A phenylalanine, with a tryptophan beside it, sits amid the charged side chains of this site on an RNA polymerase sigma factor from Actinomycetes. Our binder is a helical miniprotein of 91 residues. All structures and outcomes here are computed predictions, plausible but untested by experiment.

Target sequence: MSFEDEQDDAVRALAARLVAGDETALEEIYDRWSALVHTYALRALRDPHDAEDVTQQVFVAAWRSRHTLTPSPAALPAWLLGIARHKVADARAARARDADRVAAVVSLPGAHDGSDQSVDDDVAERLVVRQAVDELPDPRRTIMFLAFWEERSHAEIAETVGLPLGTVKSHVRRGLIKLHQQLEGVRHESR

Starting binder: SDKAEDLKKVIEQARRYQEAVKKNPKYKDAEEPMEELLEGLEKLQEGGLDMDEILDVADDLFIAFRKMKEAGGGAFADLSERVRFFMLTYI

Predicted starting complex, target first:
């Protein structure tokens, strides 16, 4: 059994415990993923108080809806963000009569307007992708991070991590394939 | 396909950034790397690339963002994040 299979089994087992009504599983799930849910809500609502409120609502709803969860390696974060999407939508509807909250913005004029209508659907995928990269075993995790978040060329990465260029490219390729499989799970389960 | 539509939206956003860069002398040094970014995205849109070619395009895109960051700091962060996650899900 590979290292990745052991991690997948641990997440699957945690999901199965939650479905069985084990309250300690909910506590472990909260400890592991509440920051992810909070980050999603904060980016969507741009208000820390509302984001904390949504986070609490998500875990209450997760407990109440636990029987809808199918245990799988990708299920828990995808399922929680699916619930979060609904709770964010509810929060937005409730504030529809309020003035828009001003976010601190450092962006080029005109580049930001008009593009915001679909941003929230993409946010869930971006958070799942970041978490999926963070869960990859090293050196693949480090290579993916350097390539996509530090914007290093594959040649620069090879020098930094002390691996041949072809090996670095193989890790990127395999990392992208794994992420694609994770996102298929999110799109299937979040609908 | 969903990926083709996503790429179309990313390119449209990048073009809006390009127009803003052309209008603002503060970002003069970002004009060339912005053009390089759009060229890379357009290669993906044309299609027909194998995985090694896609990885080479990814290098080109992120080198362009590094140059744009040097030219304009955080002004391109939203576009960089959008392109990063598109590339991570391109497969």
């Amino acid at each position: 059994m590979s290292f990745e299979d052991e991690q997948d089994d641990a997440v699957r087992a945690l999901a199965a415990r939650l479905v069985a009504g084990d309250e300690t599983a909910l506590e472990e799930i909260y400890d592991r993923w509440s920051a992810l849910v909070h980050t999603y809500a904060l980016r969507a609502l741009r208000d820390p108080h509302d984001a904390e409120d949504v986070t609490q609502q998500v875990f209450v709803a997760a407990w109440r809806s636990r029987h809808t969860l199918t245990p799988s390696p990708a299920a828990l974060p995808a399922w929680l963000l699916g619930i979060a999407r609904h709770k964010v939508a509810d929060a937005r509807a409730a504030r529809a009569r309020d003035a828009d909250r001003v976010a601190a913005v450092v962006s080029l004029p005109g580049a930001h307007d008009g593009s915001d209508q679909s941003v929230d659907d993409d946010v869930a995928e971006r958070l799942v992708v970041r978490q999926a990269v963070d869960e990859l075993p090293d050196p693949r995790r480090t290579i993916m991070f350097l390539a996509f978040w530090e914007e290093r060329s594959h040649a620069e990465i090879a020098e930094t991590v002390g691996l041949p260029l072809g090996t670095v490219k193989s890790h990127v390729r395999r990392g992208l394939i794994k992420l694609h499989q994770q996102l298929e799970g999110v799109r299937h389960e979040s609908r | 396909s969903d990926k083709a539509e996503d790429l179309k939206k990313v390119i449209e956003q990048a073009r809006r950034y390009q127009e803003a860069v052309k209008k603002n002398p503060k970002y003069k040094d970002a004009e060339e790397p912005m053009e390089e970014l759009l060229e890379g995205l357009e290669k993906l849109q044309e299609g027909g690339l194998d995985m090694d070619e896609i990885l080479d395009v990814a290098d080109d895109l992120f080198i362009a963002f590094r140059k744009m960051k040097e030219a304009g700091g955080g002004a391109f962060a939203d576009l960089s994040e959008r392109v990063r996650f598109f590339m991570l899900t391109y497969i």

That aromatic pair is the target's Phe148 and Trp149. Below, residues numbered above 100 are the target's, and the rest are the binder's. Each mutant is made from, and compared with, the current lead, initially the starting binder.

## Positions 52 and 65

Suppose we swap in Asp52Phe and Phe65Arg. Would that be an upgrade for binding?

Prediction: No, a large downgrade. In helix 3, Asp52 only grazes Arg173, and Phe65 grazes Glu151. The mutant cannot be placed reliably on the target, and neither change can be blamed alone.

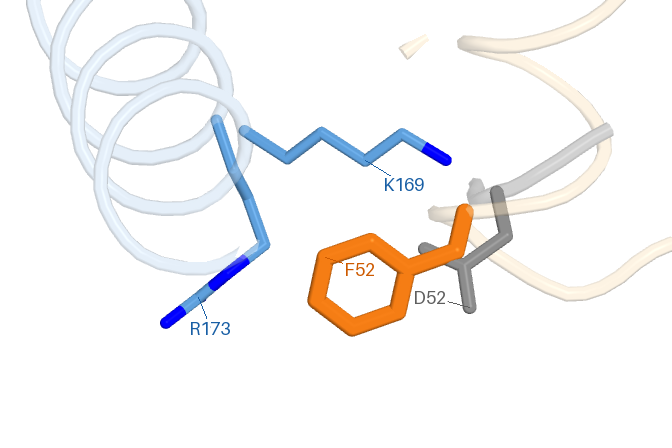
Asp52Phe near Lys169 and Arg173, with the old side chain gray, the new one orange and target residues blue. In every panel, a dashed line is a polar contact in that particular model; the text follows the consensus of the predictions, so the two can differ.

## Position 62

Can you tell me whether Phe62His weakens or strengthens the binder's grip?

Prediction: Strengthens it. This helix 3 ring still lies against Phe148 and Glu151, but histidine also reaches Ala147 and hydrogen-bonds to its backbone, which probably explains the gain. The binder shifts, adding a hydrogen bond from Asp59 to His154 and giving up contacts with Leu108 and Ala111. This mutant becomes the current lead.

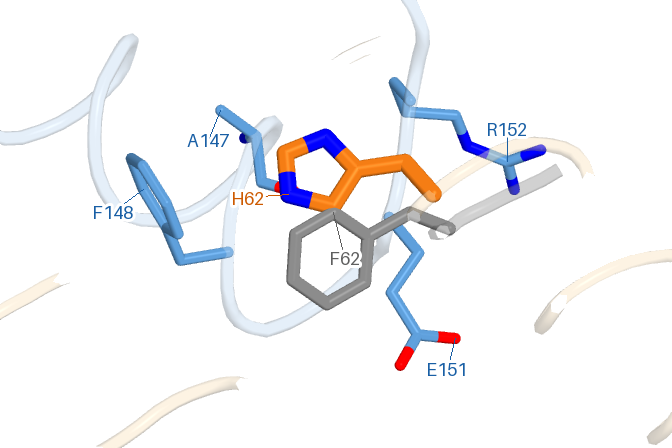
Phe62His beside the target's Ala147, Phe148 and Glu151.

## Positions 13 and 88

A quick check on Gln13Glu with Leu88Met: gain, loss, or wash?

Prediction: Loss. Neither residue at 13, in helix 1, steadily touches the target. In helix 4, methionine keeps leucine's hydrophobic partners, Val129, Phe148, Trp149 and Leu179. However, the binder shifts, parting Phe65 and Lys69 from Glu151, and Met87 from Phe148. Either change could be responsible.

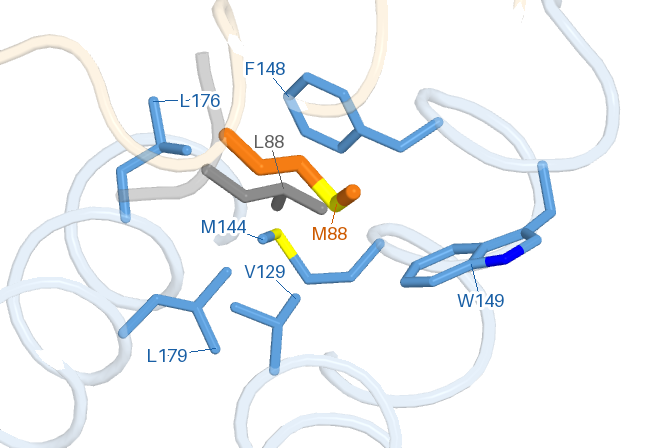
Leu88Met among the target's Val129, Phe148, Trp149 and Leu179.

## Position 59

Is Asp59Ser expected to strengthen or weaken binding?

Prediction: Weaken it. From helix 3, aspartate touches Ser153 and hydrogen-bonds to both the backbone and side chain of His154. Serine keeps the backbone bond but loses the other, along with Ser153, and the binder shifts. It seems too short to replace the carboxylate.

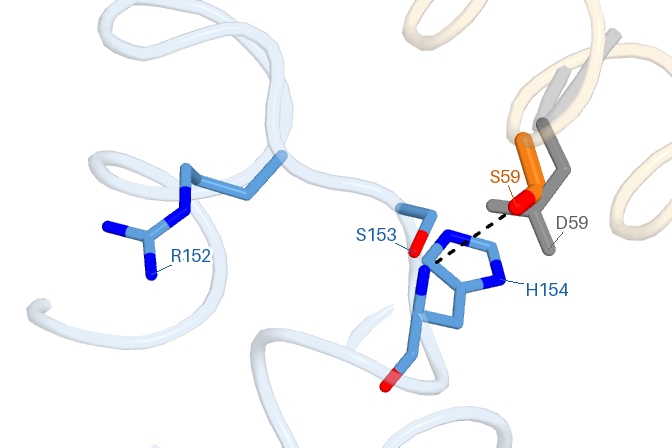
Asp59Ser beside the target's Ser153 and His154.

## Position 65

Would Phe65Gln be a step backward?

Prediction: Yes, binding worsens greatly. In the current lead, Phe65 rests against Glu151; with glutamine, no dependable binding arrangement emerges. A flexible amide may be a poor substitute for that flat ring.

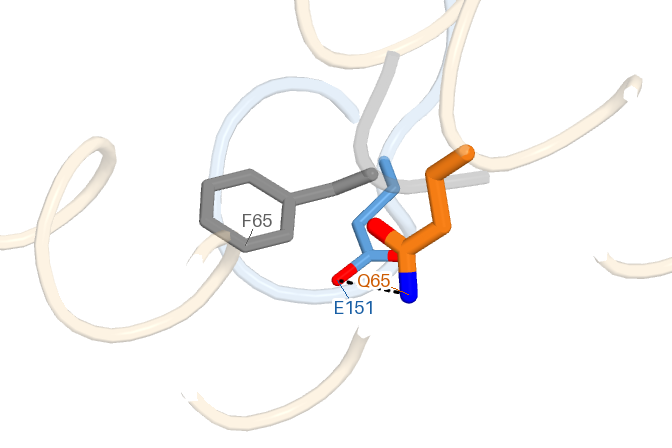
Phe65Gln near the target's Glu151.

## Position 85

Does Phe85Thr improve complementarity at the interface?

Prediction: No, binding is about unchanged. Phenylalanine in helix 4 covers Glu125, Arg126 and Val129, while threonine reaches only Glu125. The ring's extra contacts apparently contribute little.

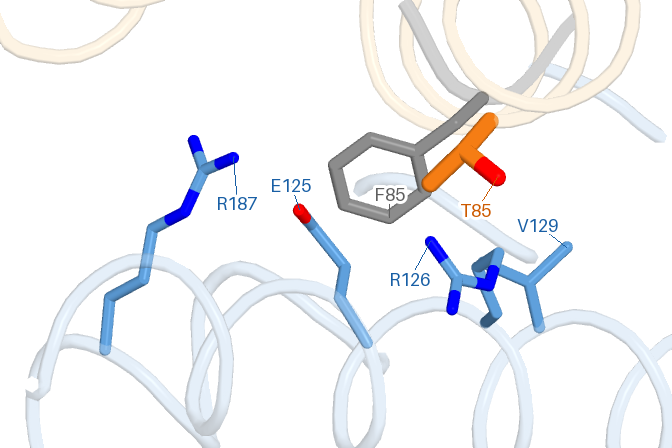
Phe85Thr near the target's Glu125, Arg126 and Val129.

## Tyrosine at 65

Suppose we try Phe65Tyr. Is that an upgrade?

Prediction: No, a downgrade. Both rings lie against Glu151, so the contacts do not explain the loss. The added hydroxyl may be costly to accommodate.

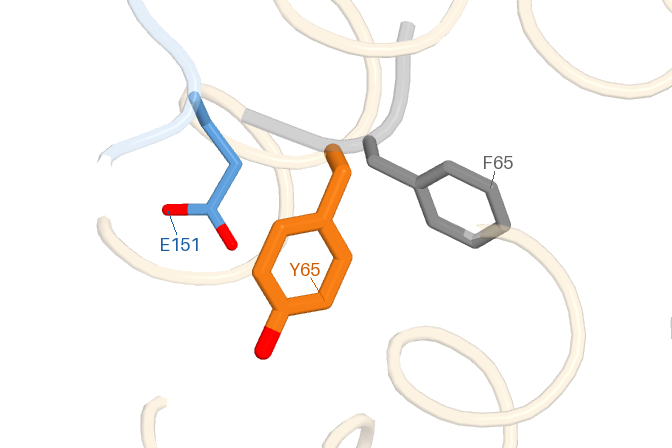
Phe65Tyr beside the target's Glu151.

## Positions 62 and 88

Would you say His62Phe with Leu88Met weakens or strengthens the grip?

Prediction: Weakens it. Phenylalanine keeps histidine's neighbours but cannot hydrogen-bond to Ala147. Methionine keeps leucine's, yet Phe65 and Lys69 again lose Glu151, and Met87 loses Phe148. That repetition casts suspicion on Leu88Met, although no mutant isolates it.

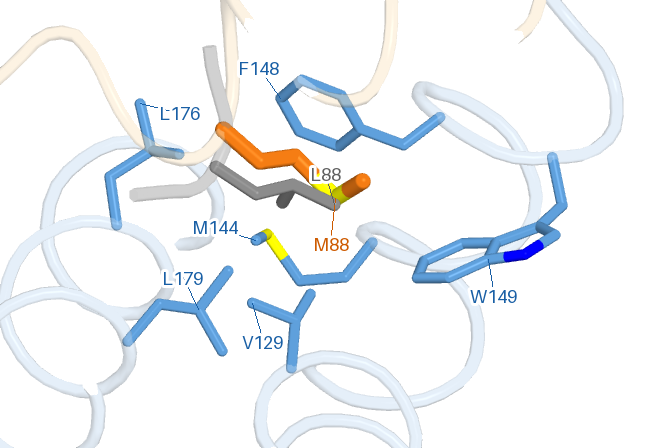
Leu88Met with the target's Val129, Phe148, Trp149 and Leu179.

## Position 66

Now Arg66Leu: gain, loss, or wash?

Prediction: A large loss. Arginine in helix 3 forms a salt bridge with Glu156, which leucine cannot do. The mutant has no trustworthy placement on the target, suggesting that this charge pair helps anchor the binder.

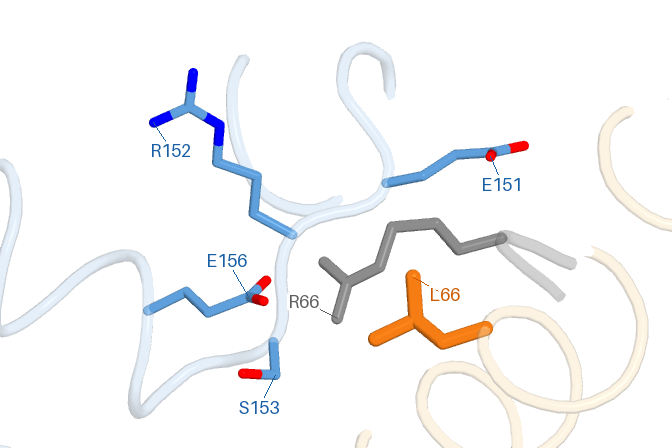
Arg66Leu near the target's Arg152 and Glu156.

## Tryptophan at 65

Should we expect Phe65Trp to strengthen or weaken binding?

Prediction: Weaken it. Tryptophan preserves the contact with Glu151 and even adds a hydrogen bond to it, but the binder shifts. Fitting the larger ring may cost more than the bond returns.

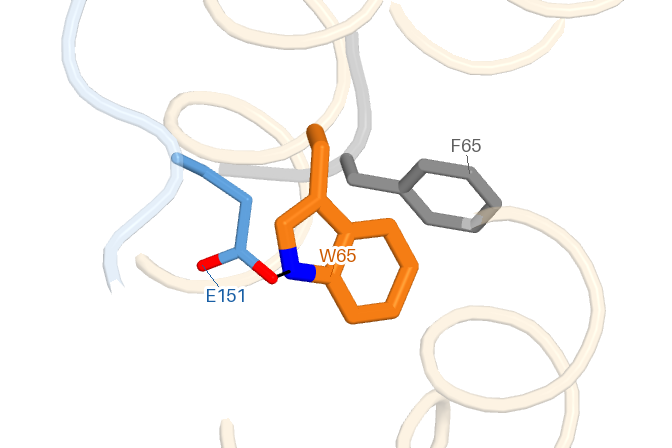
Phe65Trp beside the target's Glu151.

## Position 3

Would Lys3Arg set this binder back?

Prediction: No, it is more like standing still. Lysine in helix 1 only brushes His180, and arginine finds no lasting partner. Keeping the same charge at so peripheral a position seems to matter little.

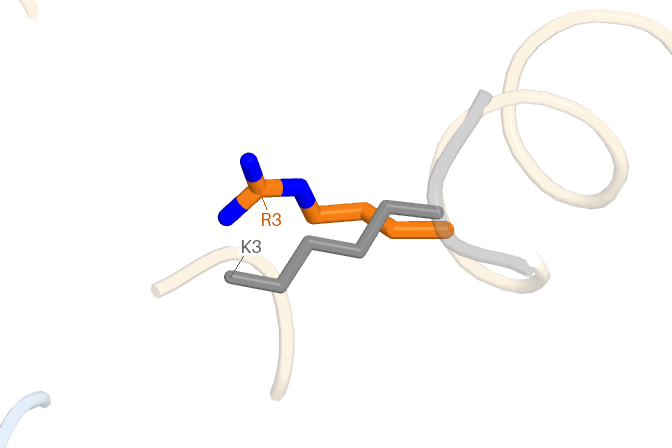
Lys3Arg, with the old binder laid onto the new pose and no target residue close enough to draw.

## Position 82

Does Arg82Asp make the two surfaces a better match?

Prediction: Yes, binding improves. Arginine in helix 4 holds a positive charge near Arg126, whereas aspartate forms a salt bridge with it. Turning repulsion into attraction likely outweighs the lost packing between Glu81 and Arg126. This mutant, which retains His62, becomes the current lead.

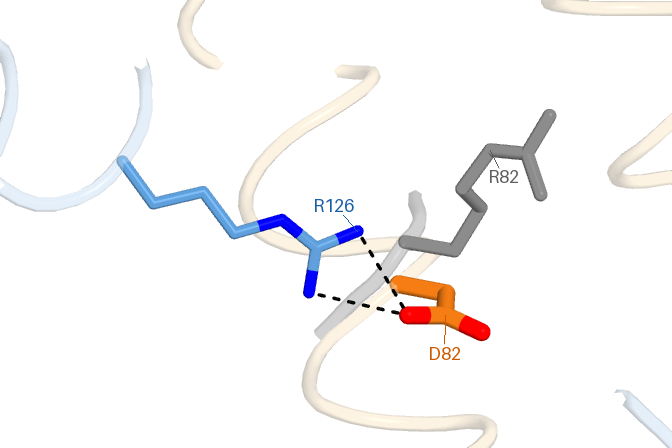
Arg82Asp beside the target's Arg126.

## Tyrosine at 66

Suppose we put in Arg66Tyr. Would binding get an upgrade?

Prediction: No, a large downgrade. Tyrosine makes no stable target contact, so the bridge to Glu156 disappears, and Phe65 and Lys69 also lose Glu151. As with leucine, removing the charge appears costly, even though arginine sits near the similarly charged Arg152.

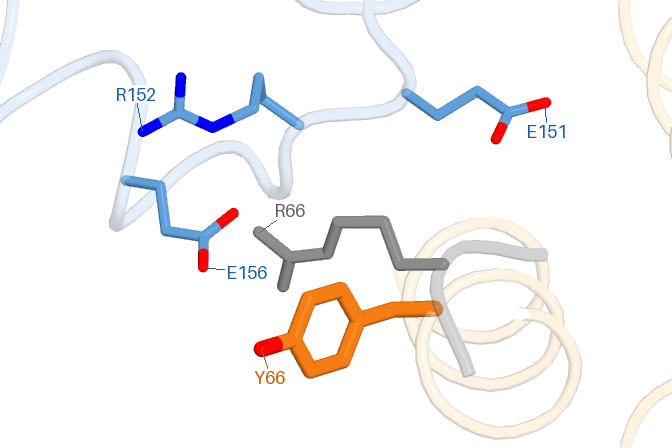
Arg66Tyr near the target's Glu151, Arg152 and Glu156.

## Positions 17 and 59

Can you say whether Tyr17Ile with Asp59Ser loosens or tightens the grip?

Prediction: Loosens it greatly. Position 17, in helix 1, has no persistent target contact before or after. Serine again gives up Ser153 and the bond to the His154 side chain, and the Ile91 backbone loses a hydrogen bond to His180. The drop exceeds that for Asp59Ser alone, but the current lead differs too, so Tyr17Ile's share is uncertain.

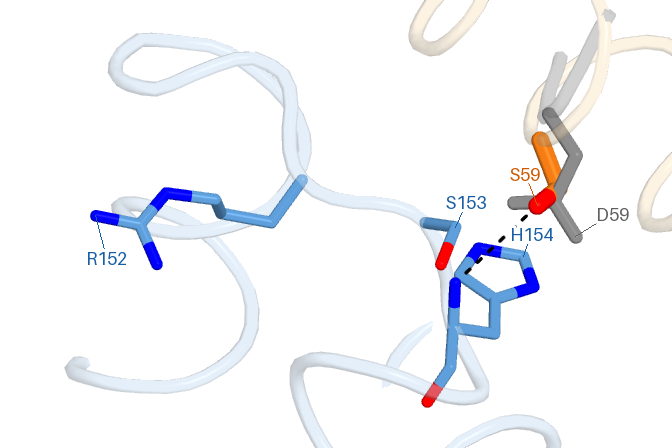
Asp59Ser with the target's Arg152, Ser153 and His154.

## Positions 6 and 58

A quick check on Asp6Glu with Ala58Phe: gain, loss, or wash?

Prediction: Gain. Alanine in helix 3 has no steady partner, while phenylalanine reaches Phe148 and Leu176. In helix 1, position 6 trades a glancing contact with Arg187 for a place near the like-charged Glu125. Lys69 gains packing against Glu151, and Leu55 leaves His154. The new hydrophobic contact is the likelier benefit, but the changes are not tested separately. Both pass into the current lead.

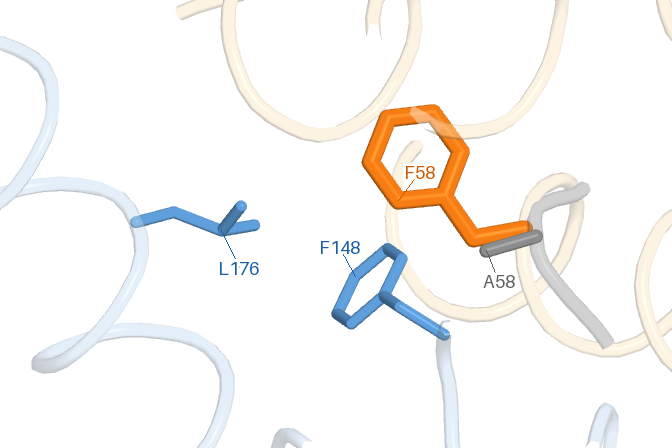
Ala58Phe beside the target's Phe148 and Leu176.

## Position 84

Is Arg84Leu expected to strengthen or weaken binding?

Prediction: Weaken it greatly. From helix 4, arginine lies against Phe148 and Trp149, hydrogen-bonds to the Phe148 backbone and forms a salt bridge with Glu151. Leucine merely touches Glu151. His62 and Phe65 also lose packing, and Phe85 trades Trp149 for Glu125. Both arginine's reach and its charged tip seem to matter.

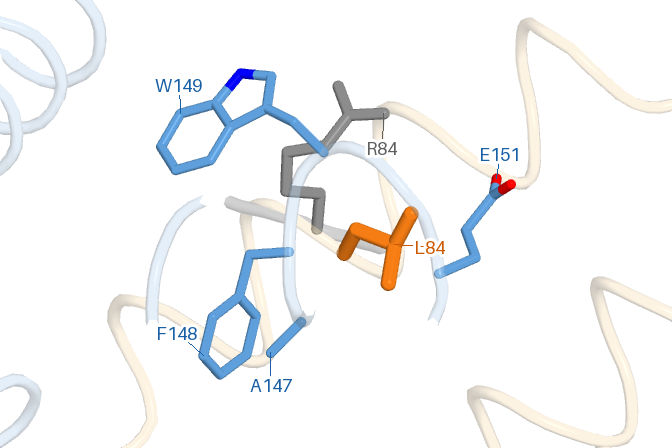
Arg84Leu near the target's Phe148, Trp149 and Glu151.

## What does this target want?

The best design overall carries Asp6Glu, Ala58Phe, Phe62His and Arg82Asp. It is predicted to bind far better than the start, with a confidently modelled interface.

Final binder: SDKAEELKKVIEQARRYQEAVKKNPKYKDAEEPMEELLEGLEKLQEGGLDMDEILDVFDDLHIAFRKMKEAGGGAFADLSEDVRFFMLTYI

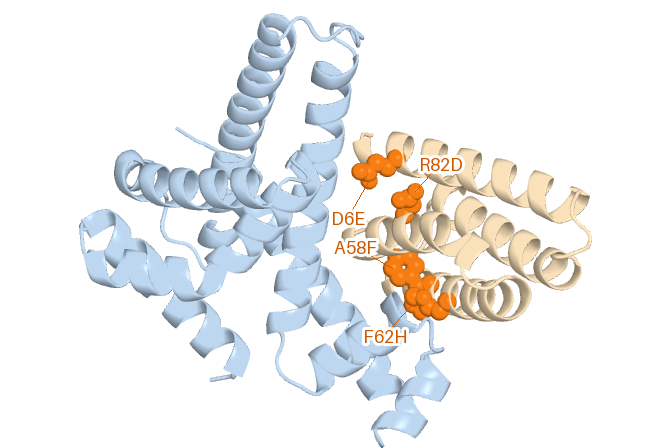
The whole final complex, target pale blue and binder pale orange, with side chains that differ from the start as orange spheres.

The predictions favor an interface carried by helices 3 and 4, with hydrophobic side chains around the target's Phe148. Leu88 and Phe58 serve there, although the evidence for each comes from paired changes. Beside them, His62 and Arg84 combine packing with hydrogen bonds to the target's backbone.

Around that centre, they favor matched polar partners: Asp59 for His154, Arg66 for Glu156, Asp82 for Arg126 and Arg84 for Glu151. At 65, phenylalanine does better than glutamine, tyrosine or tryptophan, whereas positions 3 and 85 tolerate the changes tried.

They argue against uncharged replacements at 66 or 84, a shorter side chain at 59, a positive charge facing Arg126 and, less certainly, methionine at 88.